The starting design is a 94-residue minibinder that lays its first two helices against a largely helical patch of its target, a DUF6922 domain-containing protein from the Microgenomates group.

Target: MAKLPSFLKRYFWDVKFSNLDSKKRSTYIIERLLELGNINALHWVFKKYPQTTIKQIICQSPALSKKTANFWSLILDIPKNQIRCLQPDFQKIHKAIWPY

Starting design: SAYEKYTEAMLDLQIIAFQMLKATDDETEKLVKPYLIAIKPKISKEARLAAVKEFKKEMIKIQKAHPELVTPELQKFIDERMAKVEKYAELVKN

Computed backbone of the complex, before any changes:
Amino acid sequence: MAKLPSFLKRYFWDVKFSNLDSKKRSTYIIERLLELGNINALHWVFKKYPQTTIKQIICQSPALSKKTANFWSLILDIPKNQIRCLQPDFQKIHKAIWPY
Amino acid sequence: SAYEKYTEAMLDLQIIAFQMLKATDDETEKLVKPYLIAIKPKISKEARLAAVKEFKKEMIKIQKAHPELVTPELQKFIDERMAKVEKYAELVKN
């Protein structure tokens, strides 16, 4: 099991931290840390995972906030048209699933 | 390398600024523009210095807008990185 360093525990309150596998749960971990991580957590993410993997997750993620996705798209030079949650229709589709 | 340490410090500052700003997309683009210029590997010394100056101006503006978030520890972290960035921009050769 590819364990996470203990200083990341505070970001994963909704799961049993000792059960997180950095290879098997990479999408979940990257999304959470891009959204909420401090500088040390972000340094870890960019050292741990290939930049291509991080870019793909940013493009495909339904879970990143628009502000976070927009910021990282500018930093990592990702065209906005490749990012799902930044598309004009994304809010309409998401609201249809969650009518309240 | 000196360039890699410079770009790492610039990115750290940019992440801090974004996390403090809690801003609209328009403000995010204004925040990131001087950063993107400043980290280019091949620009004139004059262009890099101007971009770093503009970046510092944005950093100061954000710190003033969110004084409750600027602990002494965060201020030290910011000051150390800003000093590295300014030193590189002054000493770099074209």

On helix 1, the binder's Ile15 nestles among the target's Ile39, Leu42, Phe71 and Trp72, with Phe18 also against Phe71. The binder's Asp12 and Gln19 hydrogen-bond to the target's His43 and Gly37 backbone, respectively, while helix 2 covers the target's Phe71, Leu74 and Ile75. All structures and binding outcomes here come from computation, not experiment. Each step edits the template, the best binder so far.

What does Phe77Met do in helix 4?

Prediction: Computed binding goes up, and this becomes the template. Phenylalanine rests on the target's Ile39, which methionine only grazes. Elsewhere, the binder's Gln14 reaches the target's Ile75 and its Lys22 bonds to the target's Glu35 backbone. The flexible side chain may let the helices settle differently.

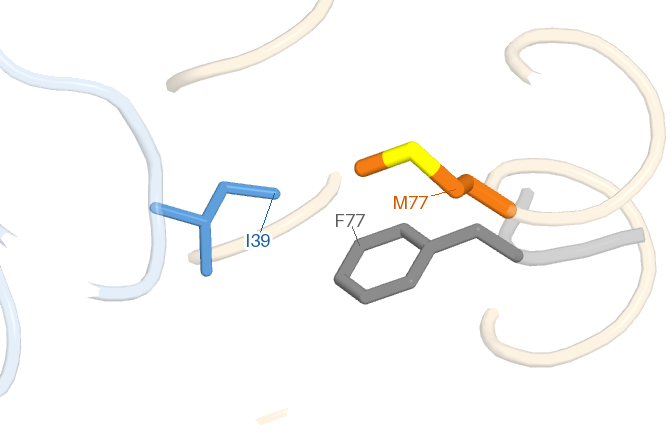
Phe77Met beside the target's Ile39, with the old side chain gray, the new one orange and target residues blue. Here and below, any dashes link polar atoms that lie close in one sampled model; only those that persist from model to model count as bonds in the text.

How does Leu11Ile fare in helix 1?

Prediction: It ranks worse. Isoleucine meets the target's Ile75 more fully than leucine does, but the binder's Gln14 loses that same partner. Branching near the backbone may suit this helical position poorly.

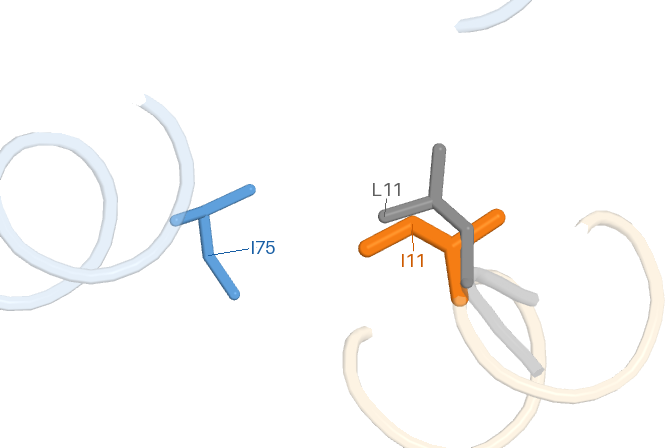
Leu11Ile beside the target's Ile75.

What follows from Gln14Gly + Asp26Asn + Leu36Val?

Prediction: Computed binding drops sharply. Glycine gives up most of glutamine's contact with the target's Phe71 and Ile75. On helix 2, Asn26 loses a faint touch on the target's Lys67, while Val36 settles against its Leu74. Glycine could destabilize helix 1, but the edits cannot be judged separately.

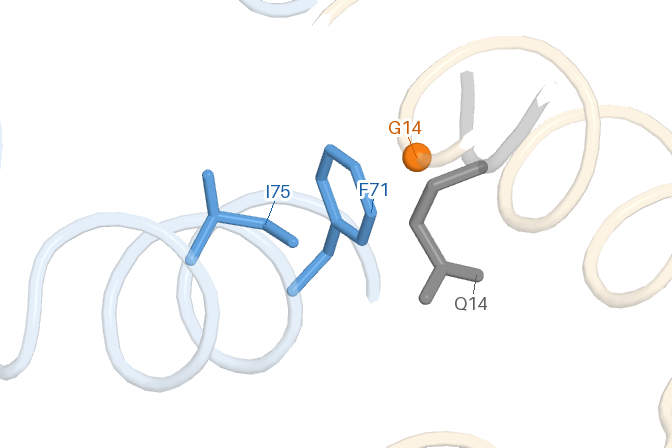
Gln14Gly with the target's Phe71 and Ile75.

What happens with Ile15Lys?

Prediction: The design ranks far worse. Lysine keeps the target's Leu42 and trades Trp72 for Phe71, but brings a charge into a hydrophobic hollow. The cost of shedding its water probably outweighs that packing.

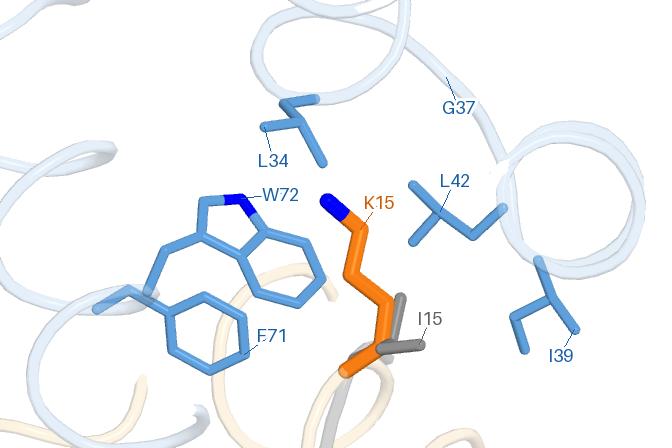
Ile15Lys among the target's Ile39, Leu42, Phe71 and Trp72.

And Lys22Gln, in the loop after helix 1?

Prediction: Computed binding goes down. Glutamine retains the hydrogen bond to the target's Glu35 backbone, but loses lysine's salt bridge to that residue and its hydrogen bond to the target's Thr68. Positive charge seems useful here.

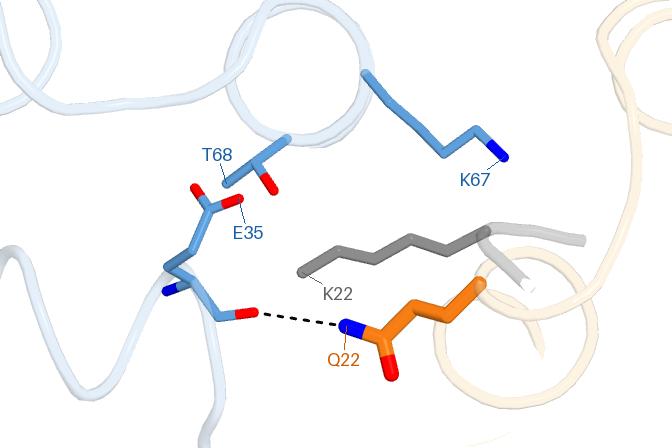
Lys22Gln near the target's Glu35, Lys67 and Thr68.

Where does Phe18Leu + Lys22Gln + Ile37Lys rank?

Prediction: It ranks much worse, and the binder shifts position. Leu18 keeps the target's Phe71 but lacks phenylalanine's reach to Lys67 and Thr68. Gln22 loses the bonds to the target's Glu35 and Thr68, and Lys37, replacing a residue with no stable contact, brushes its Leu74. Lys22Gln is unfavorable alone; the others' share is unknown.

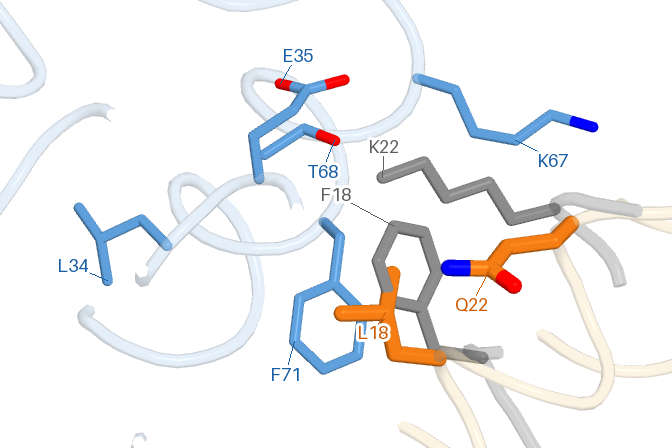
Phe18Leu + Lys22Gln near the target's Glu35, Lys67, Thr68 and Phe71.

What comes of Met59Phe in helix 3?

Prediction: Computed binding rises sharply, giving a new template. Neither side chain makes lasting contact with the target, so direct contacts do not explain the gain. The ring may brace the binder's core, since on helix 2 Thr28 now meets the target's Phe71, and Glu29 its Leu74 and Lys80.

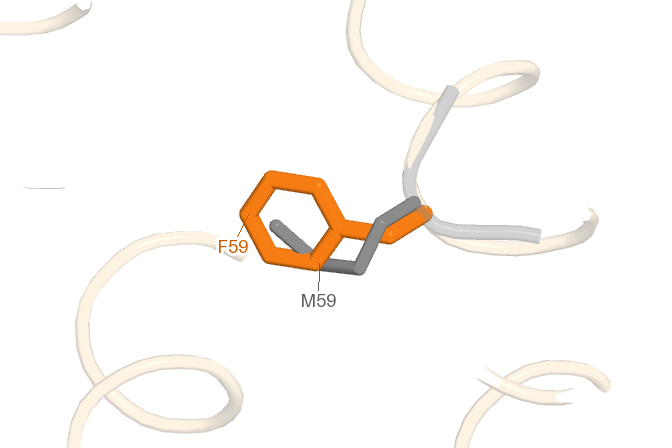
Met59Phe, with the old binder laid onto the new pose and no target residue near enough to draw.

How does Gln14Ala compare?

Prediction: It ranks about the same, so the template stays. Alanine keeps the target's Phe71 and releases Ile75, which the binder's Leu11 and Val32 pick up. Glutamine's length appears dispensable.

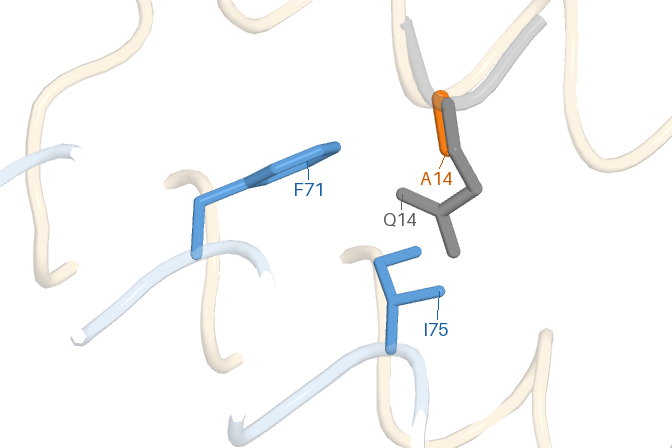
Gln14Ala with the target's Phe71 and Ile75.

What is the effect of Leu11Phe?

Prediction: Computed binding falls steeply. Leucine only skims the target, whereas the ring presses against its Leu42, His43, Phe46 and Trp72. Meanwhile, helix 2 loses contacts with the target's Leu74, Asp77 and Lys80, suggesting that the added bulk disturbs the overall fit.

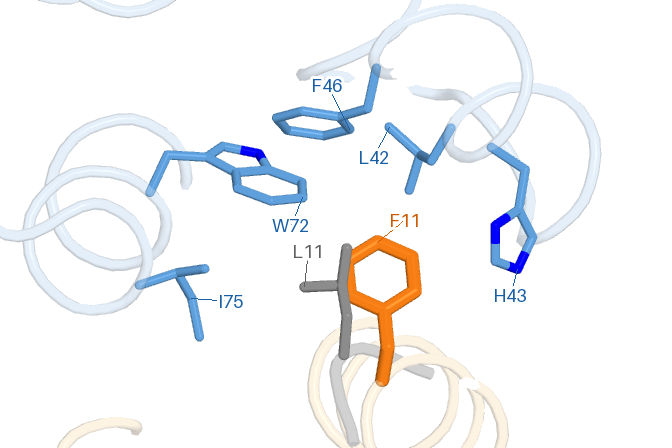
Leu11Phe among the target's Leu42, His43, Phe46, Trp72 and Ile75.

How about Pro41Lys, in the loop after helix 2?

Prediction: This ranks worse. Neither residue engages the target, but the binder's Asp25 loses its salt bridge to the target's Lys67, and Thr28 leaves the target's Phe71. Proline's rigidity may help position helix 2.

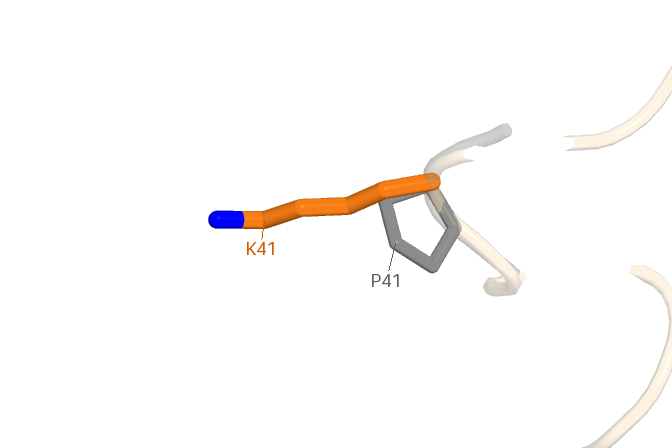
Pro41Lys, with the old binder laid onto the new pose and no target residue within drawing range.

What does Gln19Phe do at the end of helix 1?

Prediction: Computed binding goes down. The ring lies against the target's Phe71 and Trp72 but cannot replace glutamine's hydrogen bond to the Gly37 backbone. That polar partner apparently matters more than extra aromatic packing.

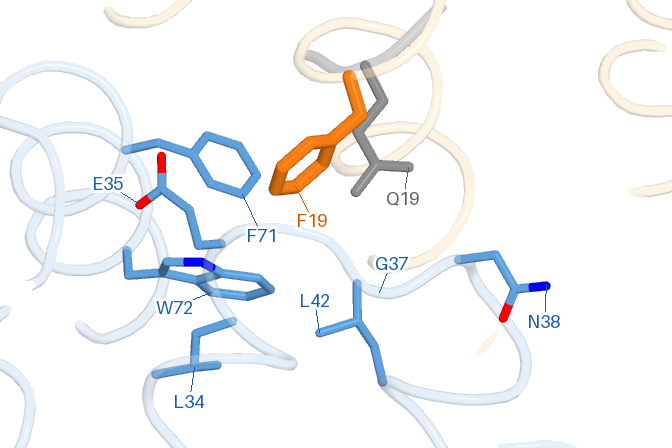
Gln19Phe near the target's Gly37, Phe71 and Trp72.

What results from Gln14Ala + Thr28Asp + Lys42Asn?

Prediction: The combination ranks far worse. Ala14 only brushes the target's Phe71 and Ile75, and Asp28 abandons threonine's contacts with its Phe71 and Leu74. Binder position 42 stays off the interface. Since Gln14Ala alone is neutral, a charge beside that hydrophobic patch is a plausible, unisolated cause.

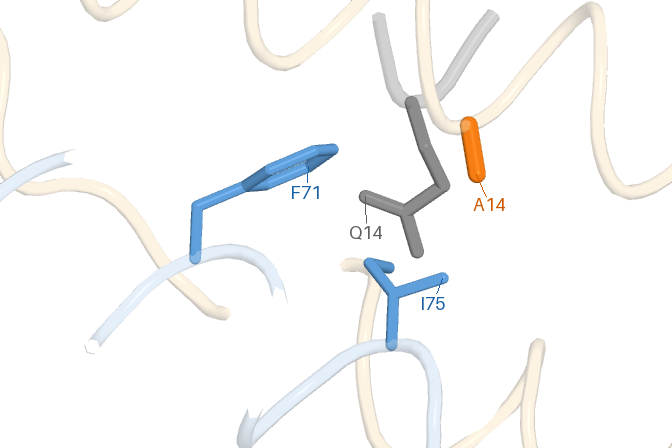
Gln14Ala beside the target's Phe71 and Ile75.

How does Asp12Thr + Ile15Tyr + Ala23Trp perform?

Prediction: Computed binding goes down a long way. Thr12 preserves the hydrogen bond to the target's His43 and adds Ile39, while Trp23, like alanine, hardly reaches the target. Tyr15 spreads further than isoleucine and bonds to the target's Gly37 backbone, which the binder's Gln19 loses. Crowding is possible, though no single edit can be blamed.

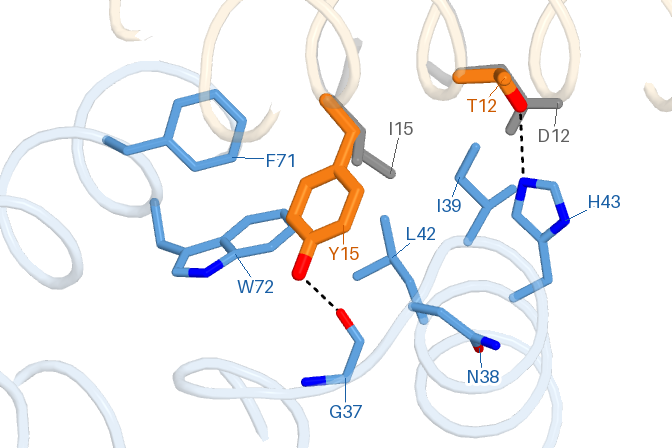
Ile15Tyr + Asp12Thr among the target's Gly37, Ile39, Leu42, His43, Phe71 and Trp72.

And Phe18Trp + Glu29Asp + Tyr35Trp?

Prediction: The design ranks much worse. Trp18 keeps the target's Phe71 and swaps Lys67 for Thr68, and Trp35 sits on the target's Ile75 as tyrosine does. The shorter Asp29 loses the salt bridge to the target's Lys80 and most contact with Leu74. Larger rings or shorter reach could each contribute.

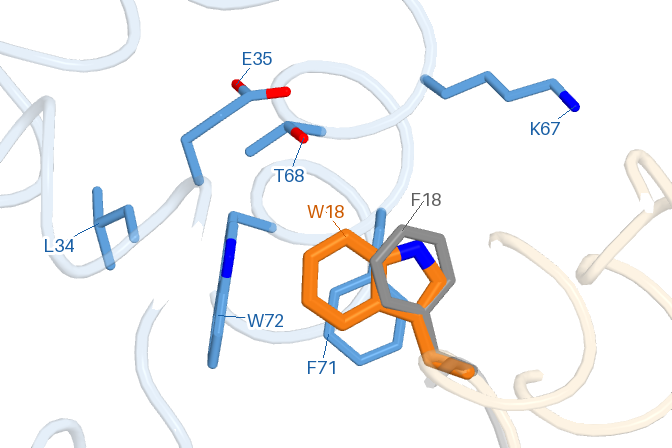
Phe18Trp near the target's Lys67, Thr68 and Phe71.

What happens with Gln14Ala + Thr28Ile + Met82Gln?

Prediction: Computed binding goes up, and all three edits enter the template. Ala14 again cedes the target's Ile75 to the binder's Leu11 and Val32. Ile28 releases the target's Leu74 but offers Phe71 a wholly nonpolar side chain. Position 82, in helix 4, stays clear of the target. The gain comes despite losing the salt bridge from Glu29 to the target's Lys80, and this step alone cannot apportion credit.

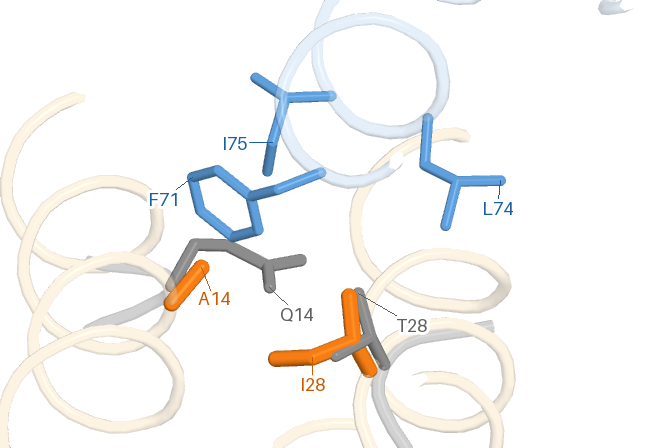
Gln14Ala + Thr28Ile beside the target's Phe71, Leu74 and Ile75.

What does the reversal Ile28Thr do?

Prediction: It ranks far worse, showing that isoleucine matters in this template. Both residues touch the target's Phe71, but threonine's hydroxyl is probably a poorer match for the ring. The binder's Ala14 also loses that ring, and the returning salt bridge to the target's Lys80 does not compensate.

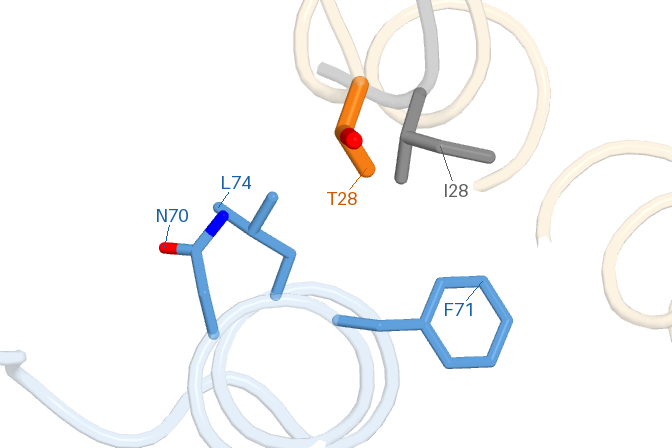
Ile28Thr near the target's Asn70, Phe71 and Leu74.

How does Asp12Leu fare?

Prediction: Computed binding goes down. Leucine lies against the target's Ile39 and His43 but cannot hydrogen-bond to the histidine as aspartate does, which likely explains the decline.

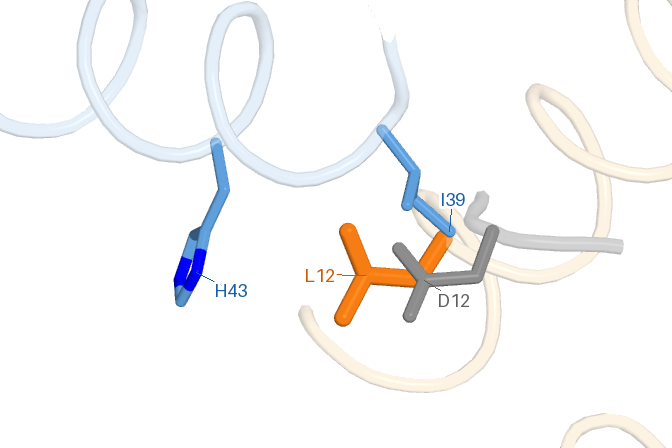
Asp12Leu beside the target's Ile39 and His43.

The best design carries Gln14Ala + Thr28Ile + Met59Phe + Phe77Met + Met82Gln. It ranks far better than the start, with a confidently predicted interface.

Final design: SAYEKYTEAMLDLAIIAFQMLKATDDEIEKLVKPYLIAIKPKISKEARLAAVKEFKKEFIKIQKAHPELVTPELQKMIDERQAKVEKYAELVKN

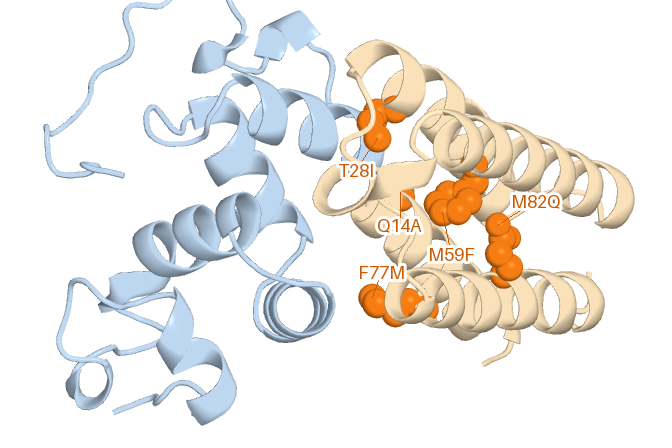
The final complex, with the target pale blue, the binder pale orange and side chains that differ from the start as orange spheres.

Against this target, the predictions favor well-fitted hydrophobic side chains bordered by specific polar ones. The binder's Ile15 fills the hollow formed by the target's Ile39, Leu42, Phe71 and Trp72. Its Phe18, Ile28 and small Ala14 surround the target's Phe71, while Leu11, Val32 and Tyr35 cover the target's Ile75. At the edges, binder positions 12 and 19 want hydrogen-bonding groups for the target's His43 and Gly37 backbone, and lysine outranks glutamine at 22. Phe59, Met77 and Pro41 are favored too, perhaps for shaping the binder itself.

The predictions discourage charge at binder position 15, polarity at 28, aromatic bulk or branching near the backbone at 11, and trading the hydrogen bonds at 12 and 19 for hydrophobic packing. More contact alone does not reliably raise computed binding.